# A minibinder against a RelE/ParE family toxin

Our target is a RelE/ParE family toxin from a type II toxin-antitoxin system in Actinomycetota. The site is mostly helical, with a stretch of strand alongside, and it mixes hydrophobic side chains with polar and charged ones.

Here is the target: MQTFISVKYEVKFTGGALRDLDALPSAIAWAVLAFCDGPLAENSKRVGKALRNQLNGLHSARRGESRIIYRVDETVVTVDVVRIRHRAQAYQGKA

And here is the starting design, a minibinder of 86 residues: MSYSYSEKYENGEYKFDIRDSDGSSSSYSEETLRRLRRFLRQLLRQFRKRDPDSPADVAGLEDYLEFLEAILASAARARAARAAAQ

Nothing here has been measured: the structures and the outcomes alike are computed predictions. At each step, a script makes one mutation in the parent sequence, meaning the best design so far, and we compare the mutant with that parent.

## The binder's first helix

We begin with L40→I, and honestly, in the prediction this mutant looks like a move backward. L40 sits in the binder's first helix and rests against target W30 and L33. Isoleucine hardly reaches either, and binder Q42 loses touch with target E10. The two side chains have the same atoms, but isoleucine branches closer to the backbone, so shape is the likely problem. We keep leucine.

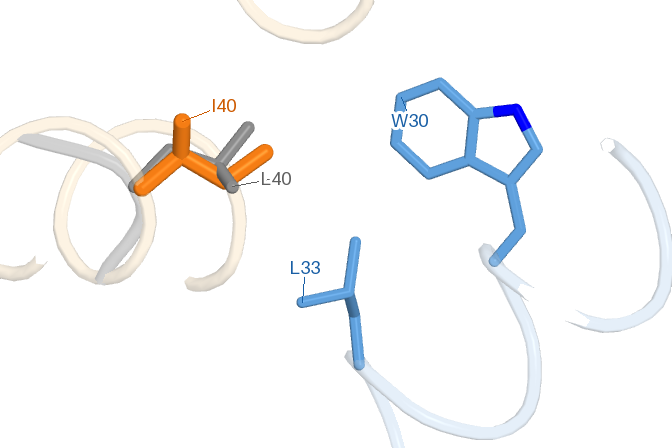
The L40→I mutation beside target W30 and L33, with the old side chain in gray, the new one in orange and the target's residues in blue. Only one of the repeated predictions is pictured each time, with dashes for its possible hydrogen bonds; the description keeps to bonds found in a majority of the models.

Against the target, the R50→T form is predicted to perform worse than the parent sequence. Neither side chain at this first-helix position has a lasting contact with the target. The losses turn up elsewhere: binder R35 gives up its hydrogen bond to the backbone of target D37 and its salt bridge with target E42, and binder L40 leaves target W30. The effect may be indirect, though the contacts do not tell us how. Arginine stays.

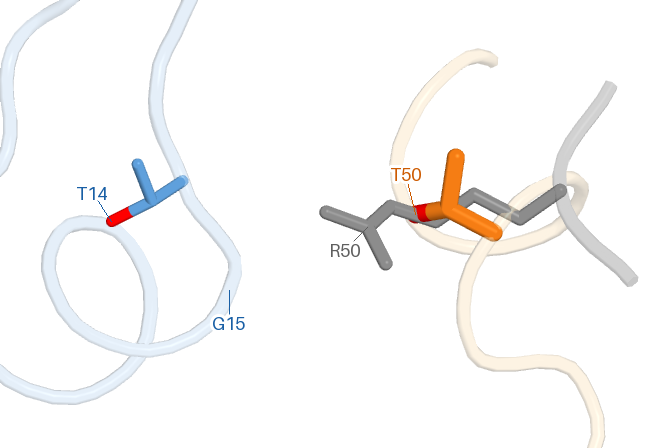
The R50→T mutation, shown with target T14 and G15.

The L40→T variant is computed to be a far weaker binder than the parent sequence. Where leucine lies against target W30 and L33, threonine offers a shorter, partly polar side chain, and the binder can no longer be placed reliably. Isoleucine and threonine both branch next to the backbone, which helices tend to dislike, so this position probably needs leucine's shape as well as its hydrophobicity. The parent is unchanged.

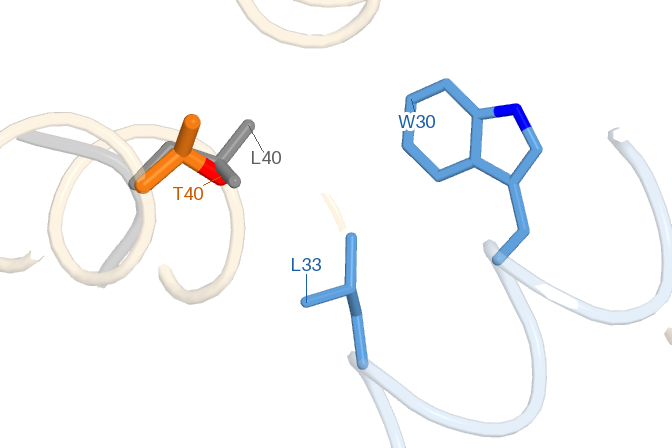
The L40→T mutation, shown with target W30 and L33.

## Around target S26 and W30

Once Y3→M is made, the binder is expected to grip the target more tightly than the parent sequence does. Tyrosine, in a loop near the binder's N-terminus, touches only target S26. Methionine keeps that contact and also reaches target W30, perhaps because a flexible chain settles against the ring more easily.

The first helix adjusts too. Binder F39, L43 and F47 pick up target F13, L18 and R19, respectively, while binder L40, Q42 and Q46 lose their packing against target W30, E10 and K12. We carry M3 forward.

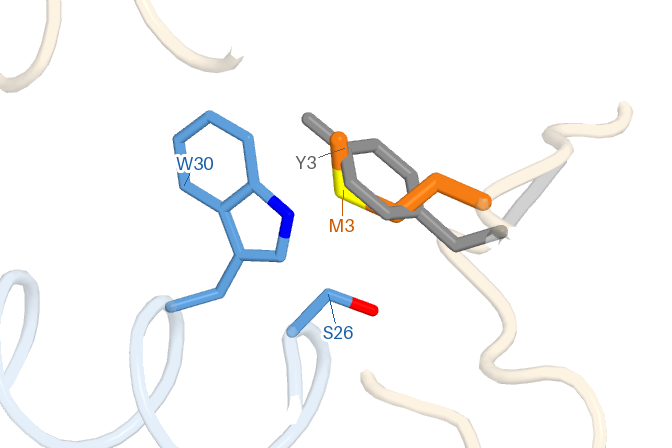
The Y3→M mutation, shown with target S26 and W30.

With Y64→D, predicted affinity for the target increases. The tyrosine, in the binder's second helix, leans on target S26, A29 and W30. Aspartate still touches W30, and it forms hydrogen bonds to both S26 and W30. A serine hydroxyl and a tryptophan ring NH are good donors for a carboxylate, which plausibly explains why the smaller residue does better.

Meanwhile, binder D20 gains a hydrogen bond to the backbone of target A27, and binder L33 and L36 close onto target W30. The parent sequence now has M3 and D64.

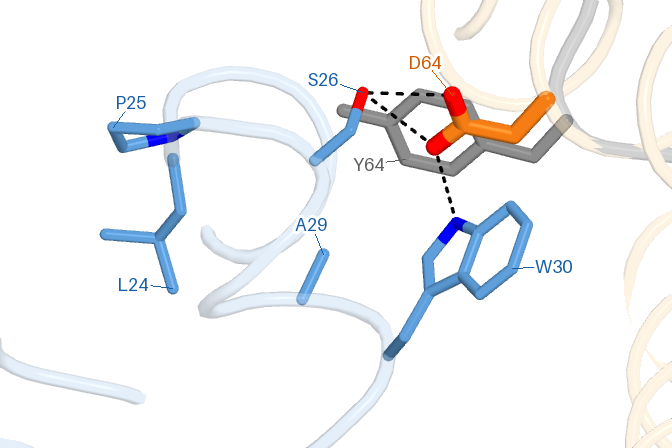
The Y64→D mutation among target L24, P25, S26, A29 and W30.

## The second helix, facing target R19 and D22

Here we examine D57→L, and modelled binding is greatly diminished by it. Binder D57 lies against target R19 and forms a salt bridge with it. Leucine still touches R19 and adds target D22, but it cannot pair with either charge.

Elsewhere, new contacts appear with target P25, A27 and I28, while binder R35 loses its salt bridge to target D37 and binder L43 leaves target L18. The likeliest reading is that a hydrocarbon between charged residues is a poor exchange for an ion pair. We keep D57.

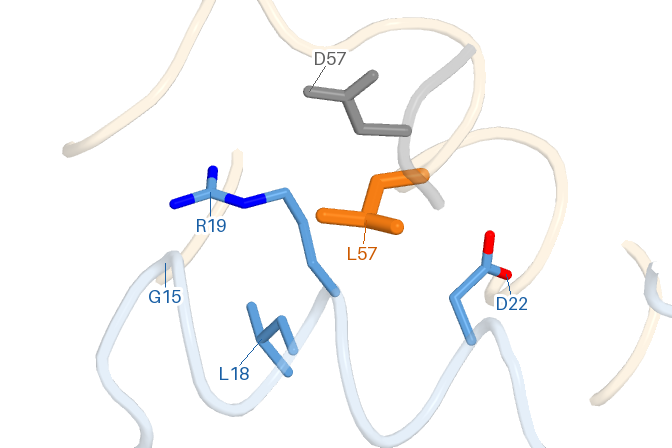
The D57→L mutation, shown with target G15, L18, R19 and D22.

Honestly, the G60→R mutant looks like a setback in the prediction. Binder G60 uses its backbone to hydrogen-bond to target D22. Arginine lies against that residue and bonds to the backbone of target L21, D22 and L24.

The rest of the interface shifts with it. The first helix gains contacts along the target's strand, from V11 to F13, but binder L43 loses target L18, and binder F47 and D57 stop packing against target R19. Making room for arginine may cost more than its hydrogen bonds return. Glycine stays.

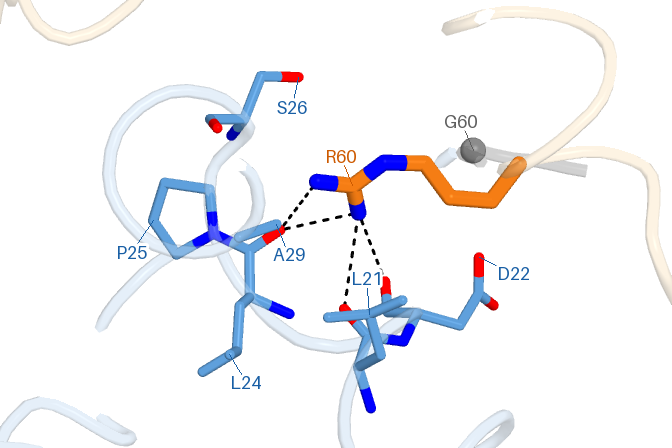
The G60→R mutation near target L21, D22, L24 and their neighbors.

Against the target, the A59→E form is predicted to perform on a par with the parent sequence. Alanine only grazes target D22, and so does glutamate. You might expect the acids to repel, but presumably they meet too loosely for that to matter. We stay with alanine.

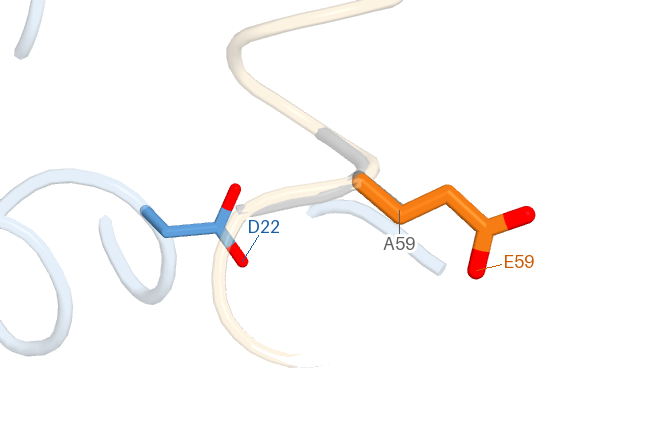
The A59→E mutation, shown with target D22.

## Along the first helix

The R38→K variant is about the same as the parent sequence in computed binding. Neither residue engages the target consistently, and the positive charge is preserved, so there seems little for the interface to notice. The mutation is not carried forward.

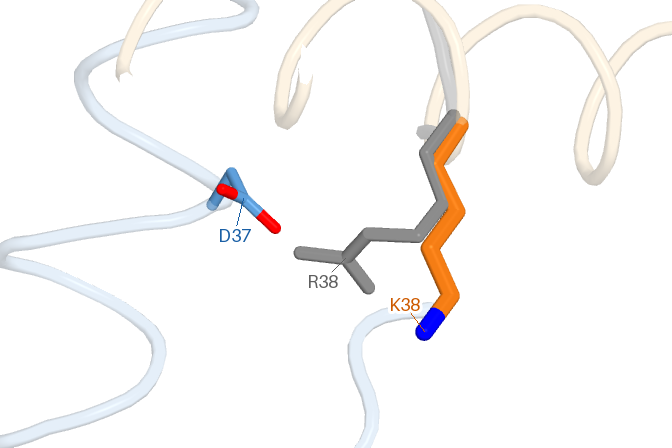
The R38→K mutation, shown with target D37.

Once L33→M is made in the binder, its modelled grip is about as tight as the parent's. Leucine sits against target W30, and methionine does the same. This spot apparently accepts either of these similarly sized hydrophobic side chains, and we keep leucine.

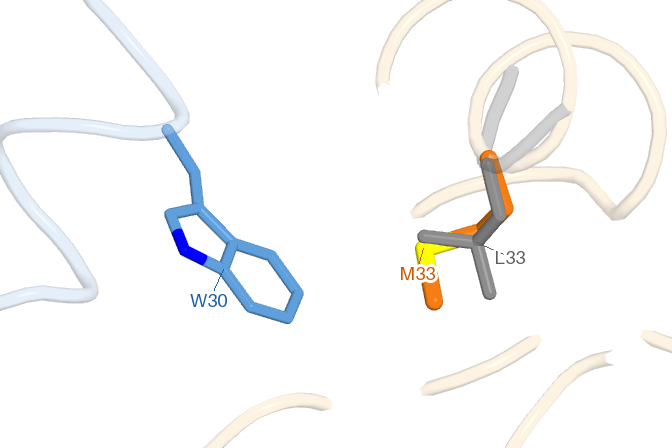
The binder's L33→M mutation beside target W30.

In the event of Q46→M, affinity is expected to stay put. In the current parent, glutamine only brushes target E10 and K12, and methionine finds no regular partner at all. Such glancing contacts probably contribute little. Q46 remains.

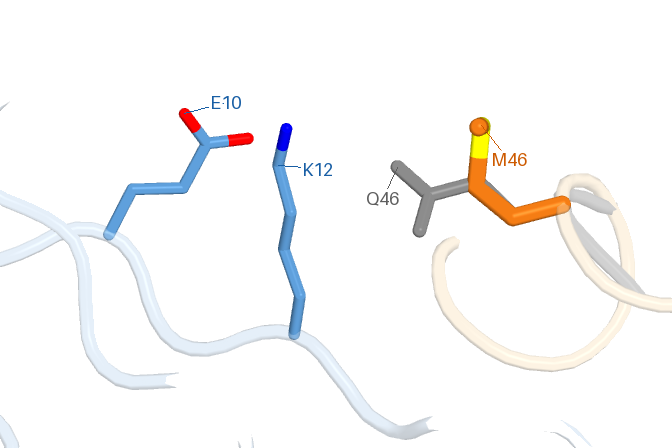
The Q46→M mutation, shown with target E10 and K12.

This step examines R35→Q, and predicted binding is essentially unaffected. Binder R35 forms a salt bridge with target D37, but it also sits near the positive charge of target K8. Neutral glutamine just skims D37. An attraction and a repulsion disappear together, and they may roughly cancel. We retain arginine.

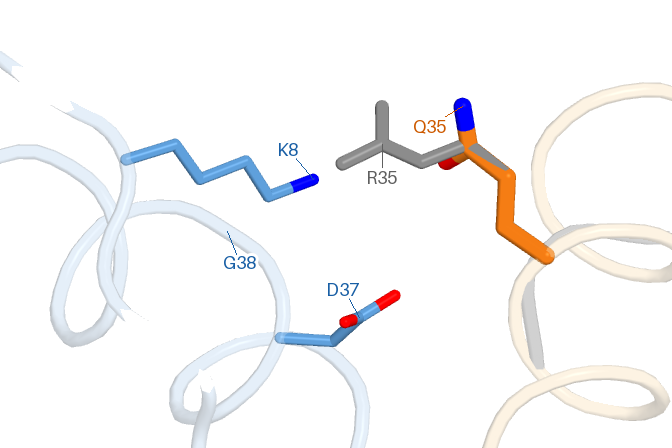
The R35→Q mutation, shown with target K8, D37 and G38.

## The third strand and the rim of the interface

Honestly, the Y28→W mutant looks like an improvement in the prediction. Tyrosine, on the binder's third strand, rests on target W30. Tryptophan holds that contact and extends to target A31. Alanine's small side chain leaves room on the target helix, and the larger ring system probably covers more of that nonpolar surface. W28 joins M3 and D64 in the parent sequence.

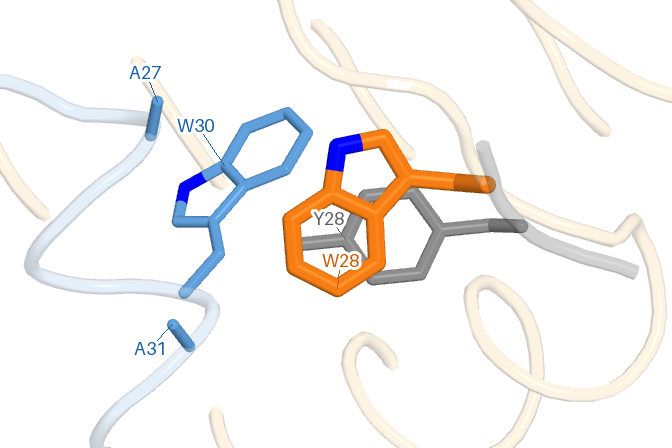
The Y28→W mutation beside target A27, W30 and A31.

Against the target, the binder's D22→L form is predicted to perform far worse than the parent sequence. This aspartate lies in a binder loop and has no persistent contact with the target, yet with leucine no dependable binding arrangement emerges. The contacts do not explain it. Aspartate often stabilizes turns, so a role in shaping the binder is possible. We keep it.

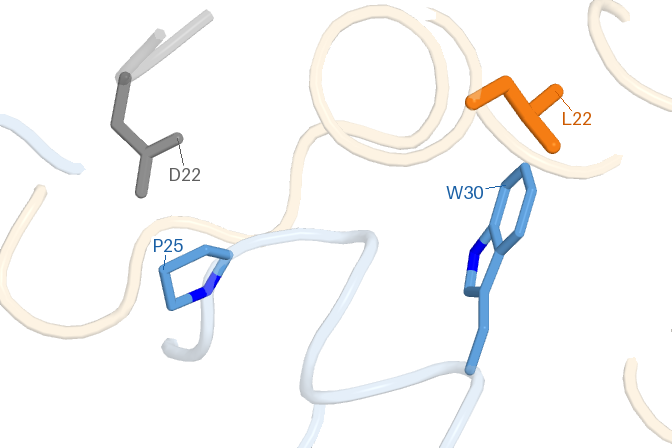
The binder's D22→L mutation, with the variant laid onto the earlier design's pose, near target P25 and W30.

The A56→S variant is computed to bind much as the parent sequence does. This position is in the second helix, and neither alanine nor serine holds a contact with the target, so the added hydroxyl seems to have nothing to offer the interface. Alanine stays.

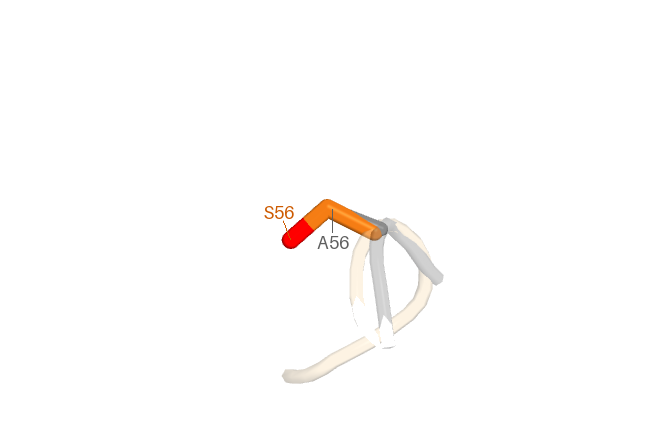
The A56→S mutation, with no target residue close enough to be drawn.

Once M1→Y is made, the binder is expected to hold the target about as tightly as before. The N-terminal methionine has no settled contact, and tyrosine only brushes target S26. A chain end is often mobile, which may be why a ring adds so little here. We keep methionine.

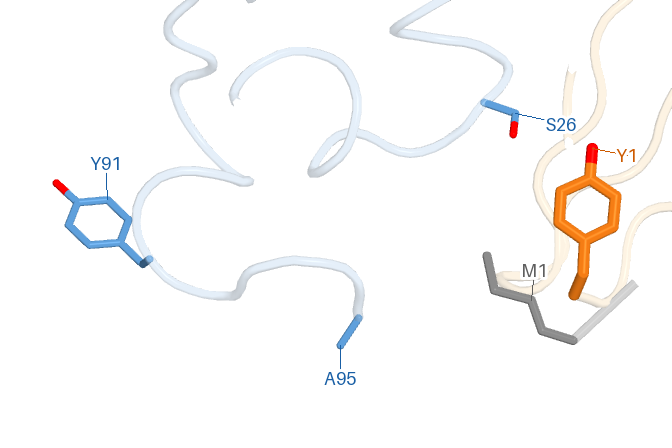
The M1→Y mutation, shown with target S26, Y91 and A95.

## The helices facing target W30

With L36→F, predicted affinity falls sharply. Binder L36, in the first helix, nestles against target W30, L33 and A34. With phenylalanine, the complex is too uncertain for us to read its contacts. The side chain is still hydrophobic, so a reasonable inference is that the rigid ring does not fit the space leucine fills. Leucine stays.

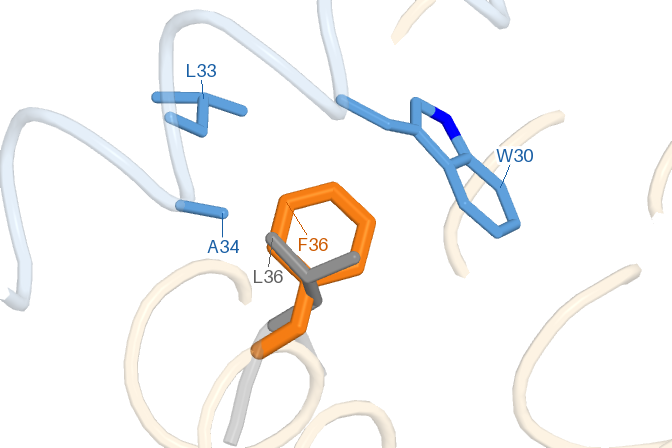
The L36→F mutation, shown with target W30, L33 and A34.

Here we examine D64→Y, which restores the starting residue, and modelled binding is diminished by it. Tyrosine lies against target S26, A29 and W30, but aspartate's hydrogen bonds to S26 and W30 are gone. Binder L33 and L36 also come away from target W30, and binder F39 from target F13.

There are gains, including a hydrogen bond from binder D20 to target S26 and contact between binder W28 and target A34, but they appear not to compensate. The comparison favors aspartate in both directions, and we keep D64.

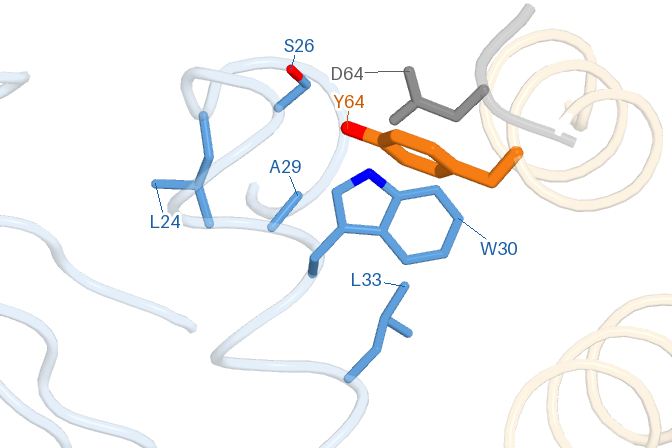
The D64→Y mutation among target L24, S26, A29, W30 and L33.

Frankly, the L36→K mutant looks like a long stride backward in the prediction. Leucine's contacts with target W30, L33 and A34 vanish, and the binder docks differently, with lysine making a salt bridge to target D22 and a hydrogen bond to its backbone. A charge is probably too costly to bury in the original hydrophobic patch. Together with the phenylalanine result, this suggests that position 36 is selective for both shape and nonpolar character. We keep leucine.

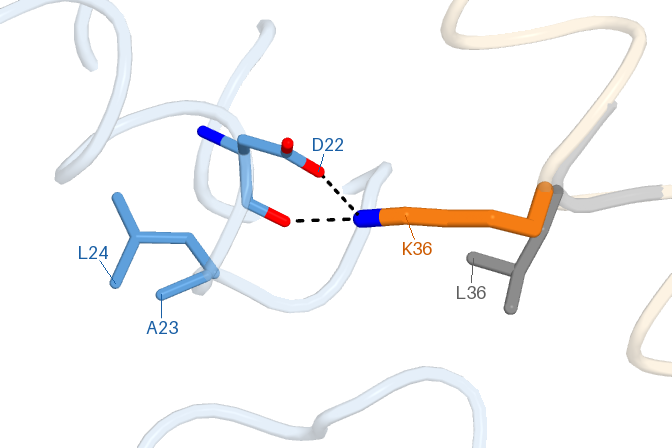
The L36→K mutation, with the old binder laid onto the new pose, near target D22, A23 and L24.

## The interface as a whole

The best design carries Y3→M, Y28→W and Y64→D. It is predicted to do far better than the starting design, and its interface is modelled with confidence.

Here is its sequence: MSMSYSEKYENGEYKFDIRDSDGSSSSWSEETLRRLRRFLRQLLRQFRKRDPDSPADVAGLEDDLEFLEAILASAARARAARAAAQ

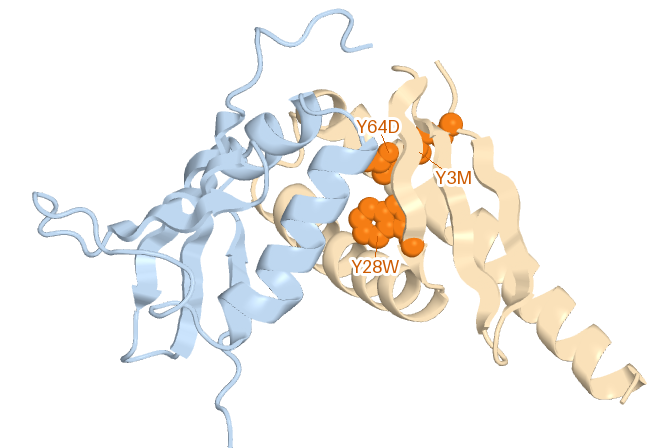
The whole final complex, with the target in pale blue, the binder in pale orange and the side chains that differ from the start as orange spheres.

So what does this target want? Above all, the predictions favor surrounding target W30. Binder M3, I18, W28, L33, L36, D64, F67 and L68 all touch it, and that includes every retained mutation. They favor methionine over tyrosine at binder position 3, a broad aromatic ring at 28, and at 64 an aspartate that can hydrogen-bond to target S26 and W30. At binder position 33, leucine and methionine both serve.

Beside this cluster, binder F39, L43, F47 and L61 cover a hydrophobic surface that includes target V11, F13, L18 and L21, although no step tests those binder positions. At the charged edge, the predictions favor an acid at binder position 57 to pair with target R19, and glycine over arginine at 60, where the backbone bonds to target D22. Binder positions 1, 35, 38, 46, 56 and 59 each tolerate the substitution tried.

The predictions argue against a ring or a charge in place of binder L36, and against isoleucine or threonine in place of L40. They also favor keeping binder D22 and R50, since even a residue with no stable hold on the target can be costly to change.